Scientist: One phenylalanine, on a helical face of an archaeal VapC family toxin from a type II toxin-antitoxin system, touches four residues of a starting nanobody. That toxin is the target.

Target sequence: MRPRVFLDSNVFIYAFEDGDSNSRIIIDMLTAGEIEAVVSERVIREVMNYFRTVYGRDHSAFYRDYLLQSCAVVYSRDLRRTMASLRGAVKDKDLEQLAAARALSLRYLVSLDRHFEGFGEYITPRDFVGTLGLRPRQSDY

Starting nanobody: QVQLQESGGGLVQAGGSLRLSCAVSGISLDNLLMYWYRQAPGKQRELVAIILSPFFGIYADSAKGRFTISRDNTKNTVYLQMDNLKPEDTAVYYCNARRRRKMYWGQGTQVTVSS

Computed backbone of the complex, before any changes:
């Protein structure tokens, strides 16, 4: 069975900005159907906002389409109970991501945001590439 | 020095096909994000397609189902196959490459679709 993982917004952003990144290896695996990705509504909004701000609406629309085609989306209305149980343990901006991983019993939440370091699901892109049996790039990203 | 050279443009009747090429020198495609843009007379340059892997691209709504982006790493070249062309596809087509914060542009190739 393919690994099923939560991917944070910064994984997509680095993958699309840096072809040499570990995040790019992960996104290439997702595109090839070798892993399954779960994202929250917040991840989609953050990726869209980044590309709209930096490159414009055309880029934002393209990357939104990629996420919707390639990922399973967990909606915040389906996470309310899990988010309530996590309130106070994480920043409000990170609640949705961690709640999605917990609600779906995902082993990994892949992120470059060290605010997640205290949670057992947290893994960097570099370390996640290693768990797939692949050679990580020198970059942490 | 990184250089991008588009080719394959021309005059074609509506419903016809063209294949555009973007030959890249000075850097490997493996390190680049590659894009096709177009600019019609009197309009702003618009993004047409992005290639994410050798077999996966994302397209503007106006291009979906008609255009296919691909790449050949042995020739260090990106392609845009354009089928079922319409007069509104008439534009100068540009390839664009990006690595981190550096962007590289080709000089463009003219596509003219007659009705």
């Amino acid at each position: 069975m393919r690994p099923r993982v939560f991917l944070d917004s910064n994984v997509f952003i680095y993958a699309f900005e840096d072809g040499d990144s570990n995040s790019r290896i992960i996104i290439d695996m997702l595109t090839a159907g070798e892993i399954e990705a779960v994202v929250s509504e917040r991840v989609i909004r953050e990726v869209m906002n980044y590309f709209r701000t930096v490159y414009g609406r055309d880029h934002s629309a393209f990357y939104r389409d990629y996420l919707l085609q390639s990922c399973a989306v967990v909606y915040s209305r389906d996470l309310r109970r899990t988010m309530a149980s996590l309130r106070g343990a994480v920043k409000d901006k990170d609640l949705e991501q961690l709640a999605a991983a917990r609600a779906l019993s995902l082993r990994y939440l892949v992120s470059l945001d060290r605010h997640f370091e205290g949670f057992g699901e947290y893994i960097t892109p570099r370390d996640f590439v290693g768990t797939l049996g692949l050679r990580p790039r020198q970059s942490d990203y | 020095q990184v250089q991008l050279q588009e080719s394959g443009g021309g005059l074609v009747q509506a419903g016809g096909s063209l294949r555009l090429s973007c030959a890249v020198s000075g850097i490997s495609l493996d390190n680049l994000l590659m894009y096709w843009y177009r600019q019609a007379p009197g309009k702003q340059r618009e993004l047409v397609a992005i290639i994410l892997s050798p077999f996966f691209g994302i397209y503007a709504d106006s291009a979906k189902g008609r255009f296919t982006i691909s790449r050949d790493n042995t020739k260090n070249t990106v392609y845009l196959q354009m089928d079922n062309l319409k007069p509104e596809d008439t534009a100068v087509y540009y390839c664009n490459a990006r690595r981190r914060r550096k962007m590289y542009w080709g000089q463009g190739t003219q596509v003219t679709v007659s009705s």

Colleague: That is target Phe62, close to His59, Tyr63 and Tyr66. The site also includes an acidic stretch at Glu17, Asp18 and Asp20. Numbering is sequential along each chain, with no antibody scheme. All structures and outcomes here come from a prediction model, and real binding may differ.

Scientist: Is Asn31→Ser, in the binder's CDR1, likely to hurt the interaction?

Colleague: No, predicted binding stays about the same. Asn31 only grazes target Asp20, while serine hydrogen-bonds to it, apparently for little gain. The starting sequence remains the working design.

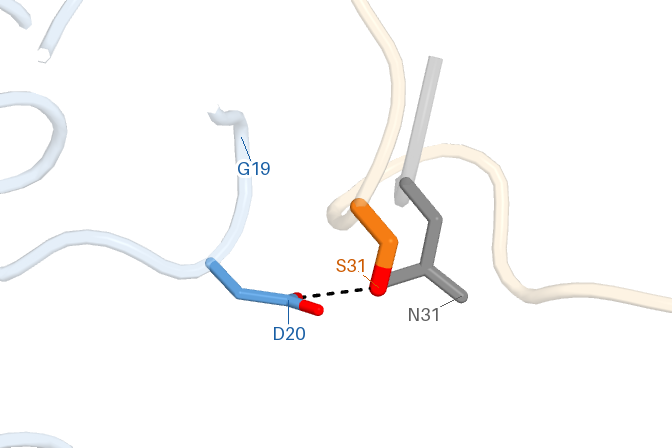
Asn31→Ser beside target Gly19 and Asp20, with the old side chain gray, the new one orange and target residues blue. Only one of the repeated predictions is pictured each time, with dashes for its possible hydrogen bonds; the text goes by what most predictions agree on, which may be fewer bonds.

Scientist: How does Ile50→His + Ser53→Glu + Phe56→Gln, all in CDR2, change affinity?

Colleague: It probably lowers it, so the variant is dropped. Ile50 normally rests against target Phe62 and Tyr63, and Phe56 against Thr31 and Tyr66, while Ser53 hardly reaches Thr31. The variant has no reliable placement, perhaps because polar side chains suit those aromatic surfaces poorly.

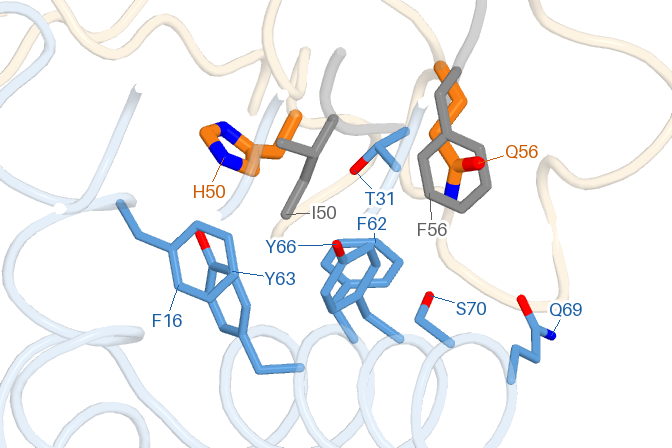
Ile50→His and Phe56→Gln near target Thr31, Phe62, Tyr63 and Tyr66.

Scientist: What is the verdict on Arg98→Ala in CDR3: tighter, looser or the same?

Colleague: Tighter, by prediction, and it becomes the working design. Alanine gives up a salt bridge to target Glu17 and a hydrogen bond to Tyr55, but still lies against that ring. Binder Arg99 and Arg100 lose contacts with the acidic stretch, while Arg101 gains target Val54 and Tyr55, and binder Tyr35 bonds to His59. The smaller residue seems to let the loop settle differently.

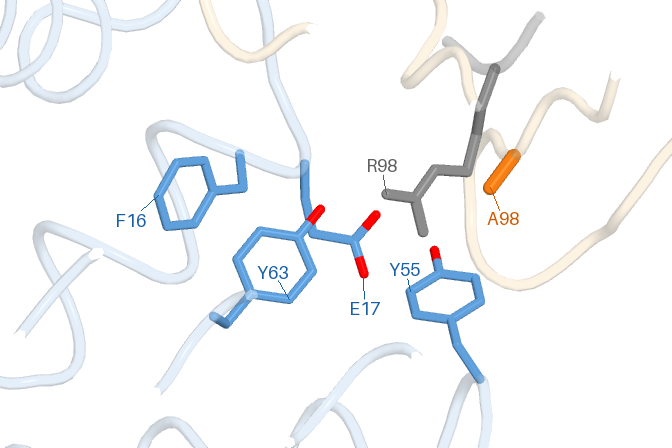
Arg98→Ala beside target Glu17 and Tyr55.

Scientist: Would Leu52→Glu + Arg100→Leu weaken binding?

Colleague: Yes, predicted binding falls sharply, with no dependable pose, and neither is kept. Binder Arg100 has only glancing contacts, but Leu52 nestles against target Phe16, Tyr63 and Tyr66. Burying a carboxylate among those rings is a plausible cost.

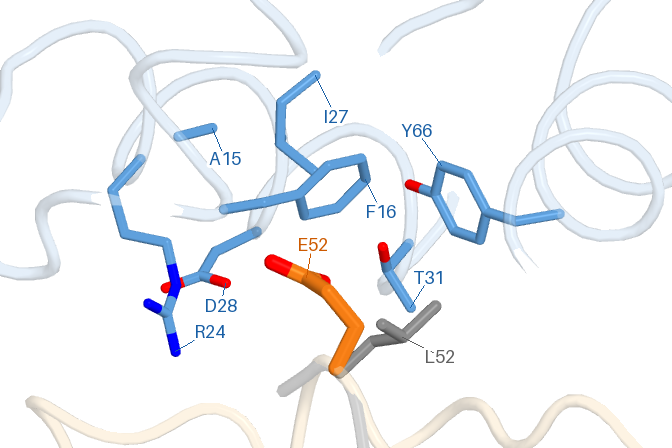
Leu52→Glu near target Phe16, Arg24 and Tyr66.

Scientist: What does Asp30→Tyr + Tyr35→Arg + Ile50→Val do to affinity?

Colleague: It likely lowers it, leaving the working design unchanged. Tyr30 reaches target Gly19 and Arg137. Arg35 keeps His59 and adds Tyr55 but loses the hydrogen bond to Tyr63, and the shorter Val50 also lets go of Tyr63. Uncovering that ring may outweigh the gains.

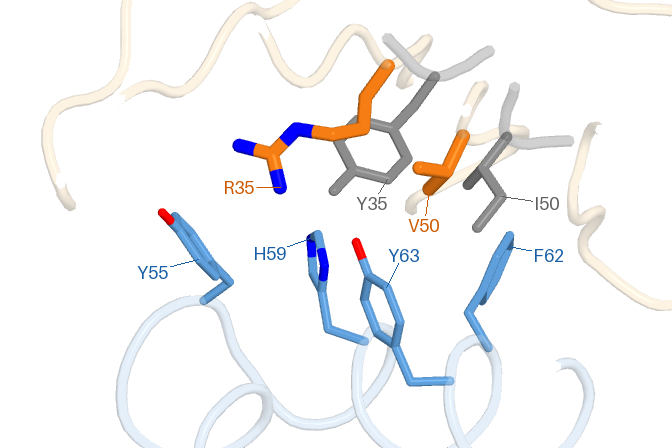
Tyr35→Arg and Ile50→Val near target Tyr55, His59, Phe62 and Tyr63.

Scientist: Tighter, looser or the same with Pro54→Glu + Arg101→Gly + Met103→Gln?

Colleague: About the same in the model, so it is not adopted. Binder position 54 has no lasting contact either way. Gly101 loses target Val54 but keeps the backbone hydrogen bond to Tyr55, which needs no side chain. Gln103 leans on Tyr55 as methionine does.

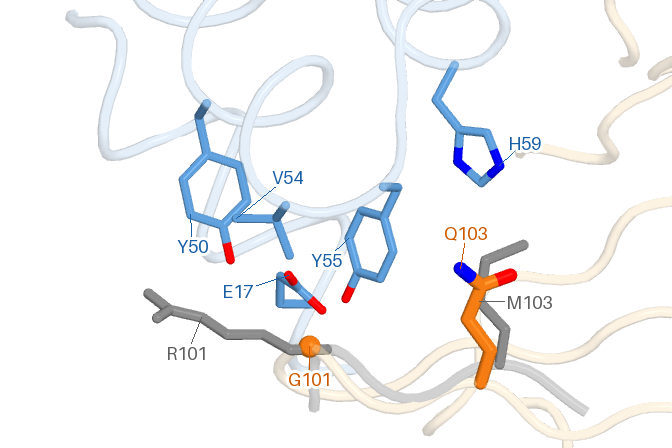
Arg101→Gly and Met103→Gln beside target Val54 and Tyr55.

Scientist: Is Tyr35→Arg + Tyr59→Leu + Asn96→Gln + Arg100→Val likely to do harm?

Colleague: Yes, a great deal by prediction, and it is discarded. The model cannot place it with confidence. Of these binder residues only Tyr35 has firm contacts, with target His59 and Tyr63. Arginine there now figures in two weaker variants, though never alone.

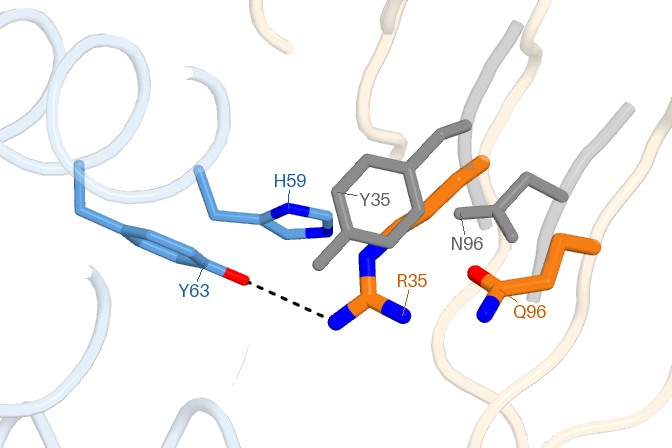
Tyr35→Arg and Asn96→Gln near target His59 and Tyr63.

Scientist: How does affinity respond to Ser53→Gln + Phe56→Ser + Arg101→Ile?

Colleague: It is expected to drop steeply, so none carries forward. No trustworthy pose emerges. The substitutions remove the binder's ring against target Thr31 and Tyr66 and its arginine against Val54. A polar residue at binder position 56 is again a suspect.

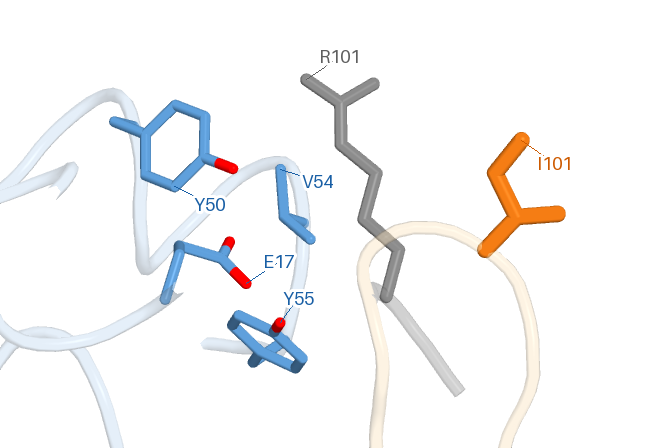
Arg101→Ile near target Glu17, Val54 and Tyr55.

Scientist: What is your call on Ile58→Glu + Ala98→Asn + Arg101→Glu?

Colleague: Much looser, as modelled, with an uncertain pose, and it is set aside. Binder Ile58 covers target Phe62 and Tyr66, and Ala98 sits against Tyr55. Both become polar, and the two new glutamates may be repelled by target Asp65 and Glu17.

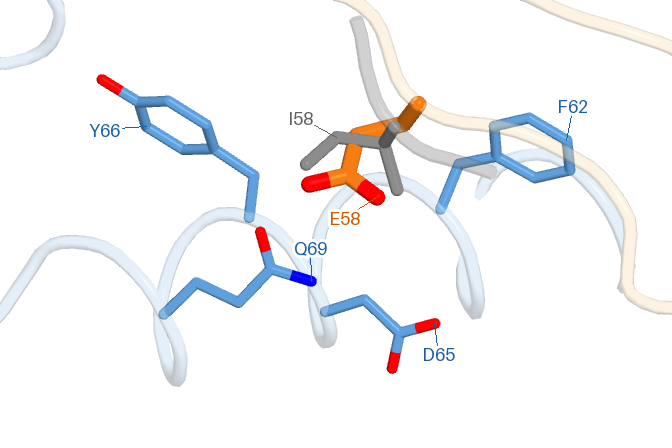
Ile58→Glu near target Phe62, Asp65 and Tyr66.

Scientist: Does Asp30→Pro + Leu52→Tyr + Asn96→Glu + Arg101→Leu hurt?

Colleague: Yes, it likely does, and the working design stands. Tyr52 keeps target Phe16 but trades Tyr63 and Tyr66 for Arg24, Ile27 and Thr31. Binder Phe56 also leaves Tyr66, and Leu101 loses the backbone bond to Tyr55. Positions 30 and 96 stay marginal. The larger ring may pull CDR2 off the aromatic patch.

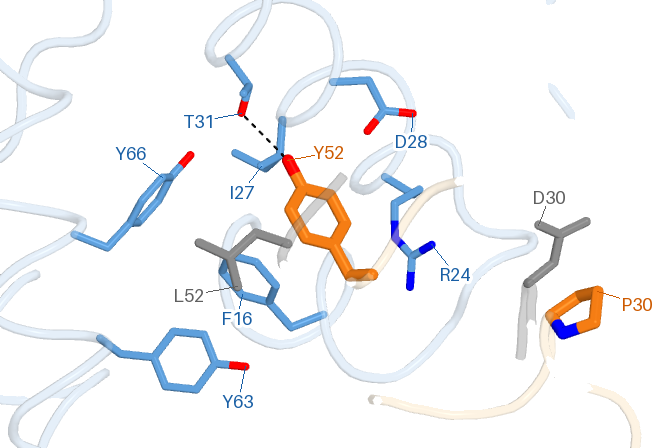
Leu52→Tyr and Asp30→Pro near target Phe16, Arg24, Ile27 and Thr31.

Scientist: How does Phe56→Val + Arg101→Gly change affinity?

Colleague: It probably raises it, giving a new working design. Valine keeps target Thr31 and Tyr66, Gly101 keeps its backbone bond to Tyr55, and binder Phe55 now meets Thr31. Given the glutamine and serine variants, position 56 seems to need nonpolar character more than size, though neither substitution is isolated here.

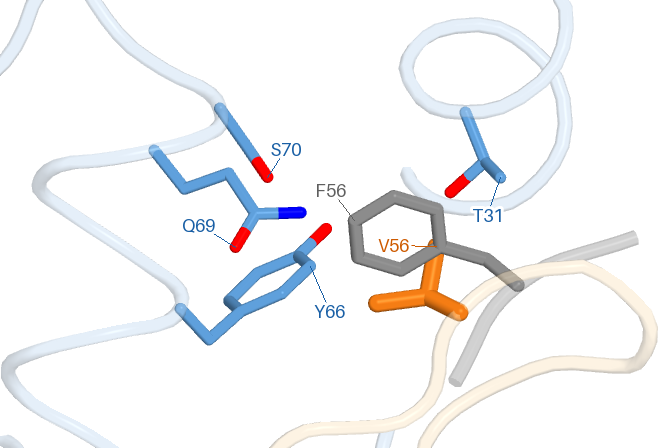
Phe56→Val beside target Thr31 and Tyr66.

Scientist: Is Asp30→Thr + Ile58→Leu + Tyr59→Phe tighter, looser or the same?

Colleague: Looser, by prediction, so it is not kept. In the working design binder Asp30 now forms a salt bridge and a backbone bond with target Arg24, and threonine loses both. Leu58 retains Phe62 and Tyr66, and Phe59 remains peripheral, but binder Leu52 slips off Tyr63 and Val56 off Tyr66. Even conservative changes may disturb the fit.

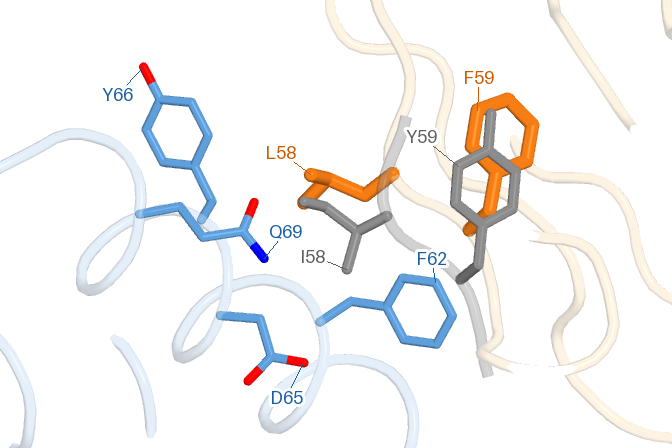
Ile58→Leu and Tyr59→Phe near target Phe62 and Tyr66.

Scientist: Would Leu32→His + Tyr35→Asn + Arg99→Tyr damage the interaction?

Colleague: No, it should actually help, and it becomes the working design. Positions 32 and 99 make little contact before or after. Asn35 gives up the hydrogen bonds to target His59 and Tyr63, but binder Ile50 gains His59, Ile58 gains Tyr63, and Leu47 bonds through its backbone to Asp58. Some other CDR2 contacts lapse. A smaller residue at 35 may let this face sit closer.

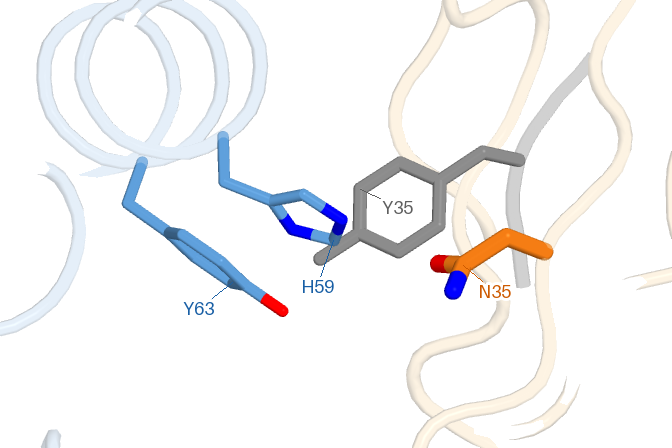
Tyr35→Asn beside target His59 and Tyr63.

Scientist: What happens to affinity with Asp30→Glu + Leu33→Pro + Ile58→Met?

Colleague: It probably falls a long way, and the variant is dropped. Glu30 loses the backbone bond to target Gly19, Pro33 largely abandons Phe16 and Tyr55, and Met58 misses Tyr66. Binder Arg100 loses backbone bonds to Glu17 and Tyr55 too. Proline might distort CDR1, but the causes cannot be separated.

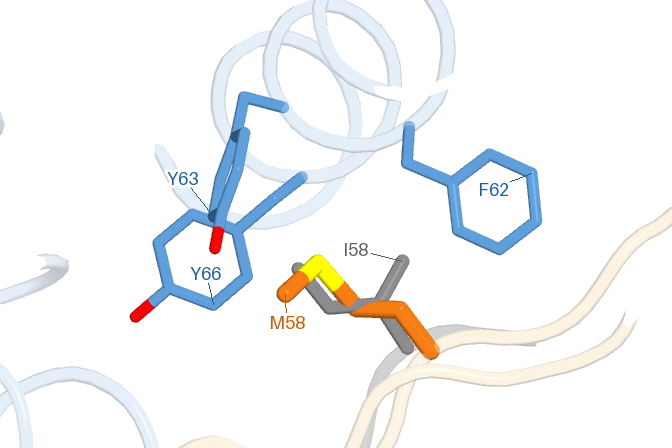
Ile58→Met near target Phe62, Tyr63 and Tyr66.

Scientist: What is the verdict on Asn31→Ser + Arg100→Leu + Met103→Gln?

Colleague: Predicted tighter, and all three carry forward. Ser31 takes over the backbone bond to target Gly19, and Gln103 stays on Tyr55. Leu100 loses a backbone bond to Tyr55 but keeps the one to Glu17 and now rests against that residue. Binder Tyr99 gains Asp18 and Gly101 gains Glu17, although Leu33 loses its packing. CDR3 seems to fit the acidic stretch more snugly, which suggests leucine was not the problem when paired with Glu52.

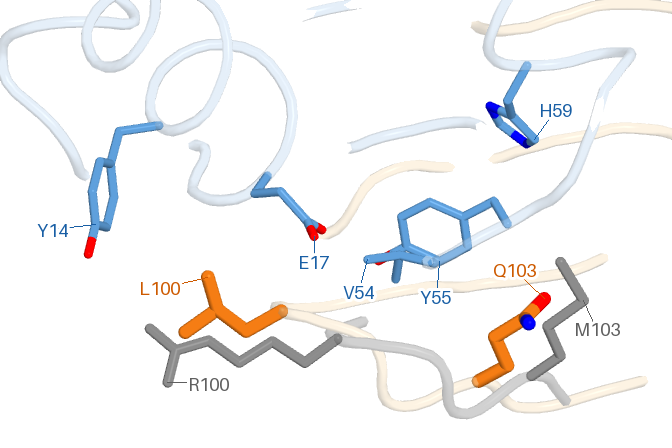
Arg100→Leu and Met103→Gln near target Tyr14, Glu17 and Tyr55.

Scientist: Is Asp30→Ser + Asn35→Tyr + Phe55→Val likely to hurt?

Colleague: Yes, the predicted loss is large, so the working design holds. Ser30 and Val55 only brush the target. The restored Tyr35 contacts target His59 and Tyr63, but binder Ile50 loses His59, Ile58 loses Tyr63 and Ala60 loses Phe62. That fits the idea that bulk at 35 props the surfaces apart.

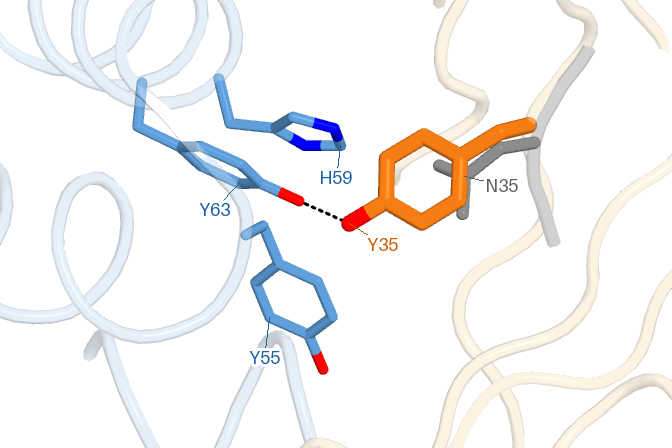
Asn35→Tyr beside target His59 and Tyr63.

Scientist: How does Leu33→Gly + Pro54→Glu + Ile58→Met + Tyr99→Arg change affinity?

Colleague: It probably raises it, and the variant is adopted. Arg99 stays against target Asp18 and adds salt bridges to Asp18 and Asp20. Met58 this time covers Phe62, Tyr63 and Tyr66, as isoleucine does. Gly33 and Glu54 make no stable contact. Binder Ser53 gains Asp28 and Phe55 gains Asp28 and Thr31, while Leu52 leaves Tyr66. Charge pairing is a plausible contributor, but it is not isolated.

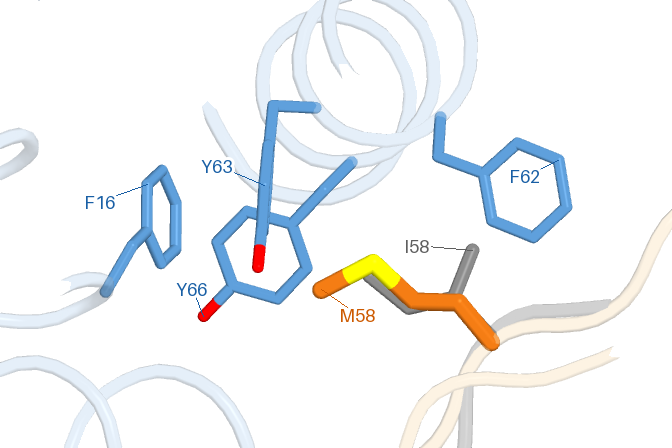
Ile58→Met against target Phe16, Phe62, Tyr63 and Tyr66.

Scientist: Which design is best overall?

Colleague: That last variant, which is predicted to bind far better than the start and has a confidently modelled interface.

Final nanobody: QVQLQESGGGLVQAGGSLRLSCAVSGISLDSHGMNWYRQAPGKQRELVAIILSEFVGMYADSAKGRFTISRDNTKNTVYLQMDNLKPEDTAVYYCNAARLGKQYWGQGTQVTVSS

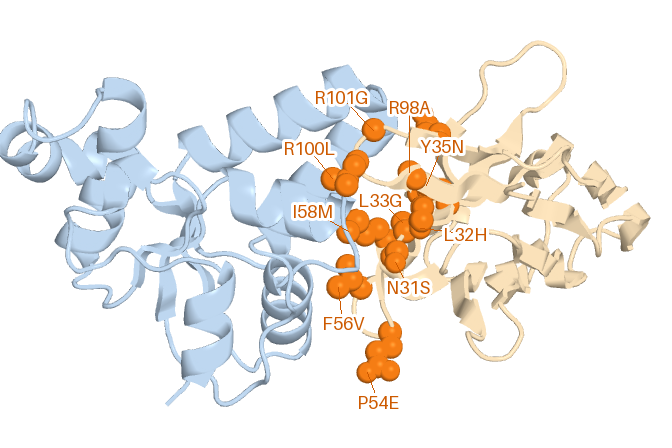
The whole final complex, with the target pale blue, the binder pale orange and side chains that differ from the start as orange spheres.

Scientist: So what does this target want from a binder?

Colleague: The predictions favor nonpolar cover for its aromatic face. Binder Leu47, Ile50, Met58 and Ala60 gather around target Phe62, with Ile50 and Met58 also on Tyr63. Binder Leu52 meets Phe16, Val56 meets Ile27, Thr31 and Tyr66, and Phe55 lies over Asp28, Thr31 and Ala32.

They also favor smaller residues at binder positions 35 and 98, even at the price of hydrogen bonds or a salt bridge. The target's acidic stretch suits an arginine at binder position 99, a hydrogen bond from Ser31, and backbone bonds from Leu100 and Gly101.

They disfavor polar or charged side chains at binder positions 50, 52, 56 and 58, tyrosine at 52, and bulky residues at 35. Every variant replacing binder Asp30 also fares worse, though its contacts come and go. Apart from Arg98→Ala, these preferences rest mostly on combined substitutions, so they remain inferences.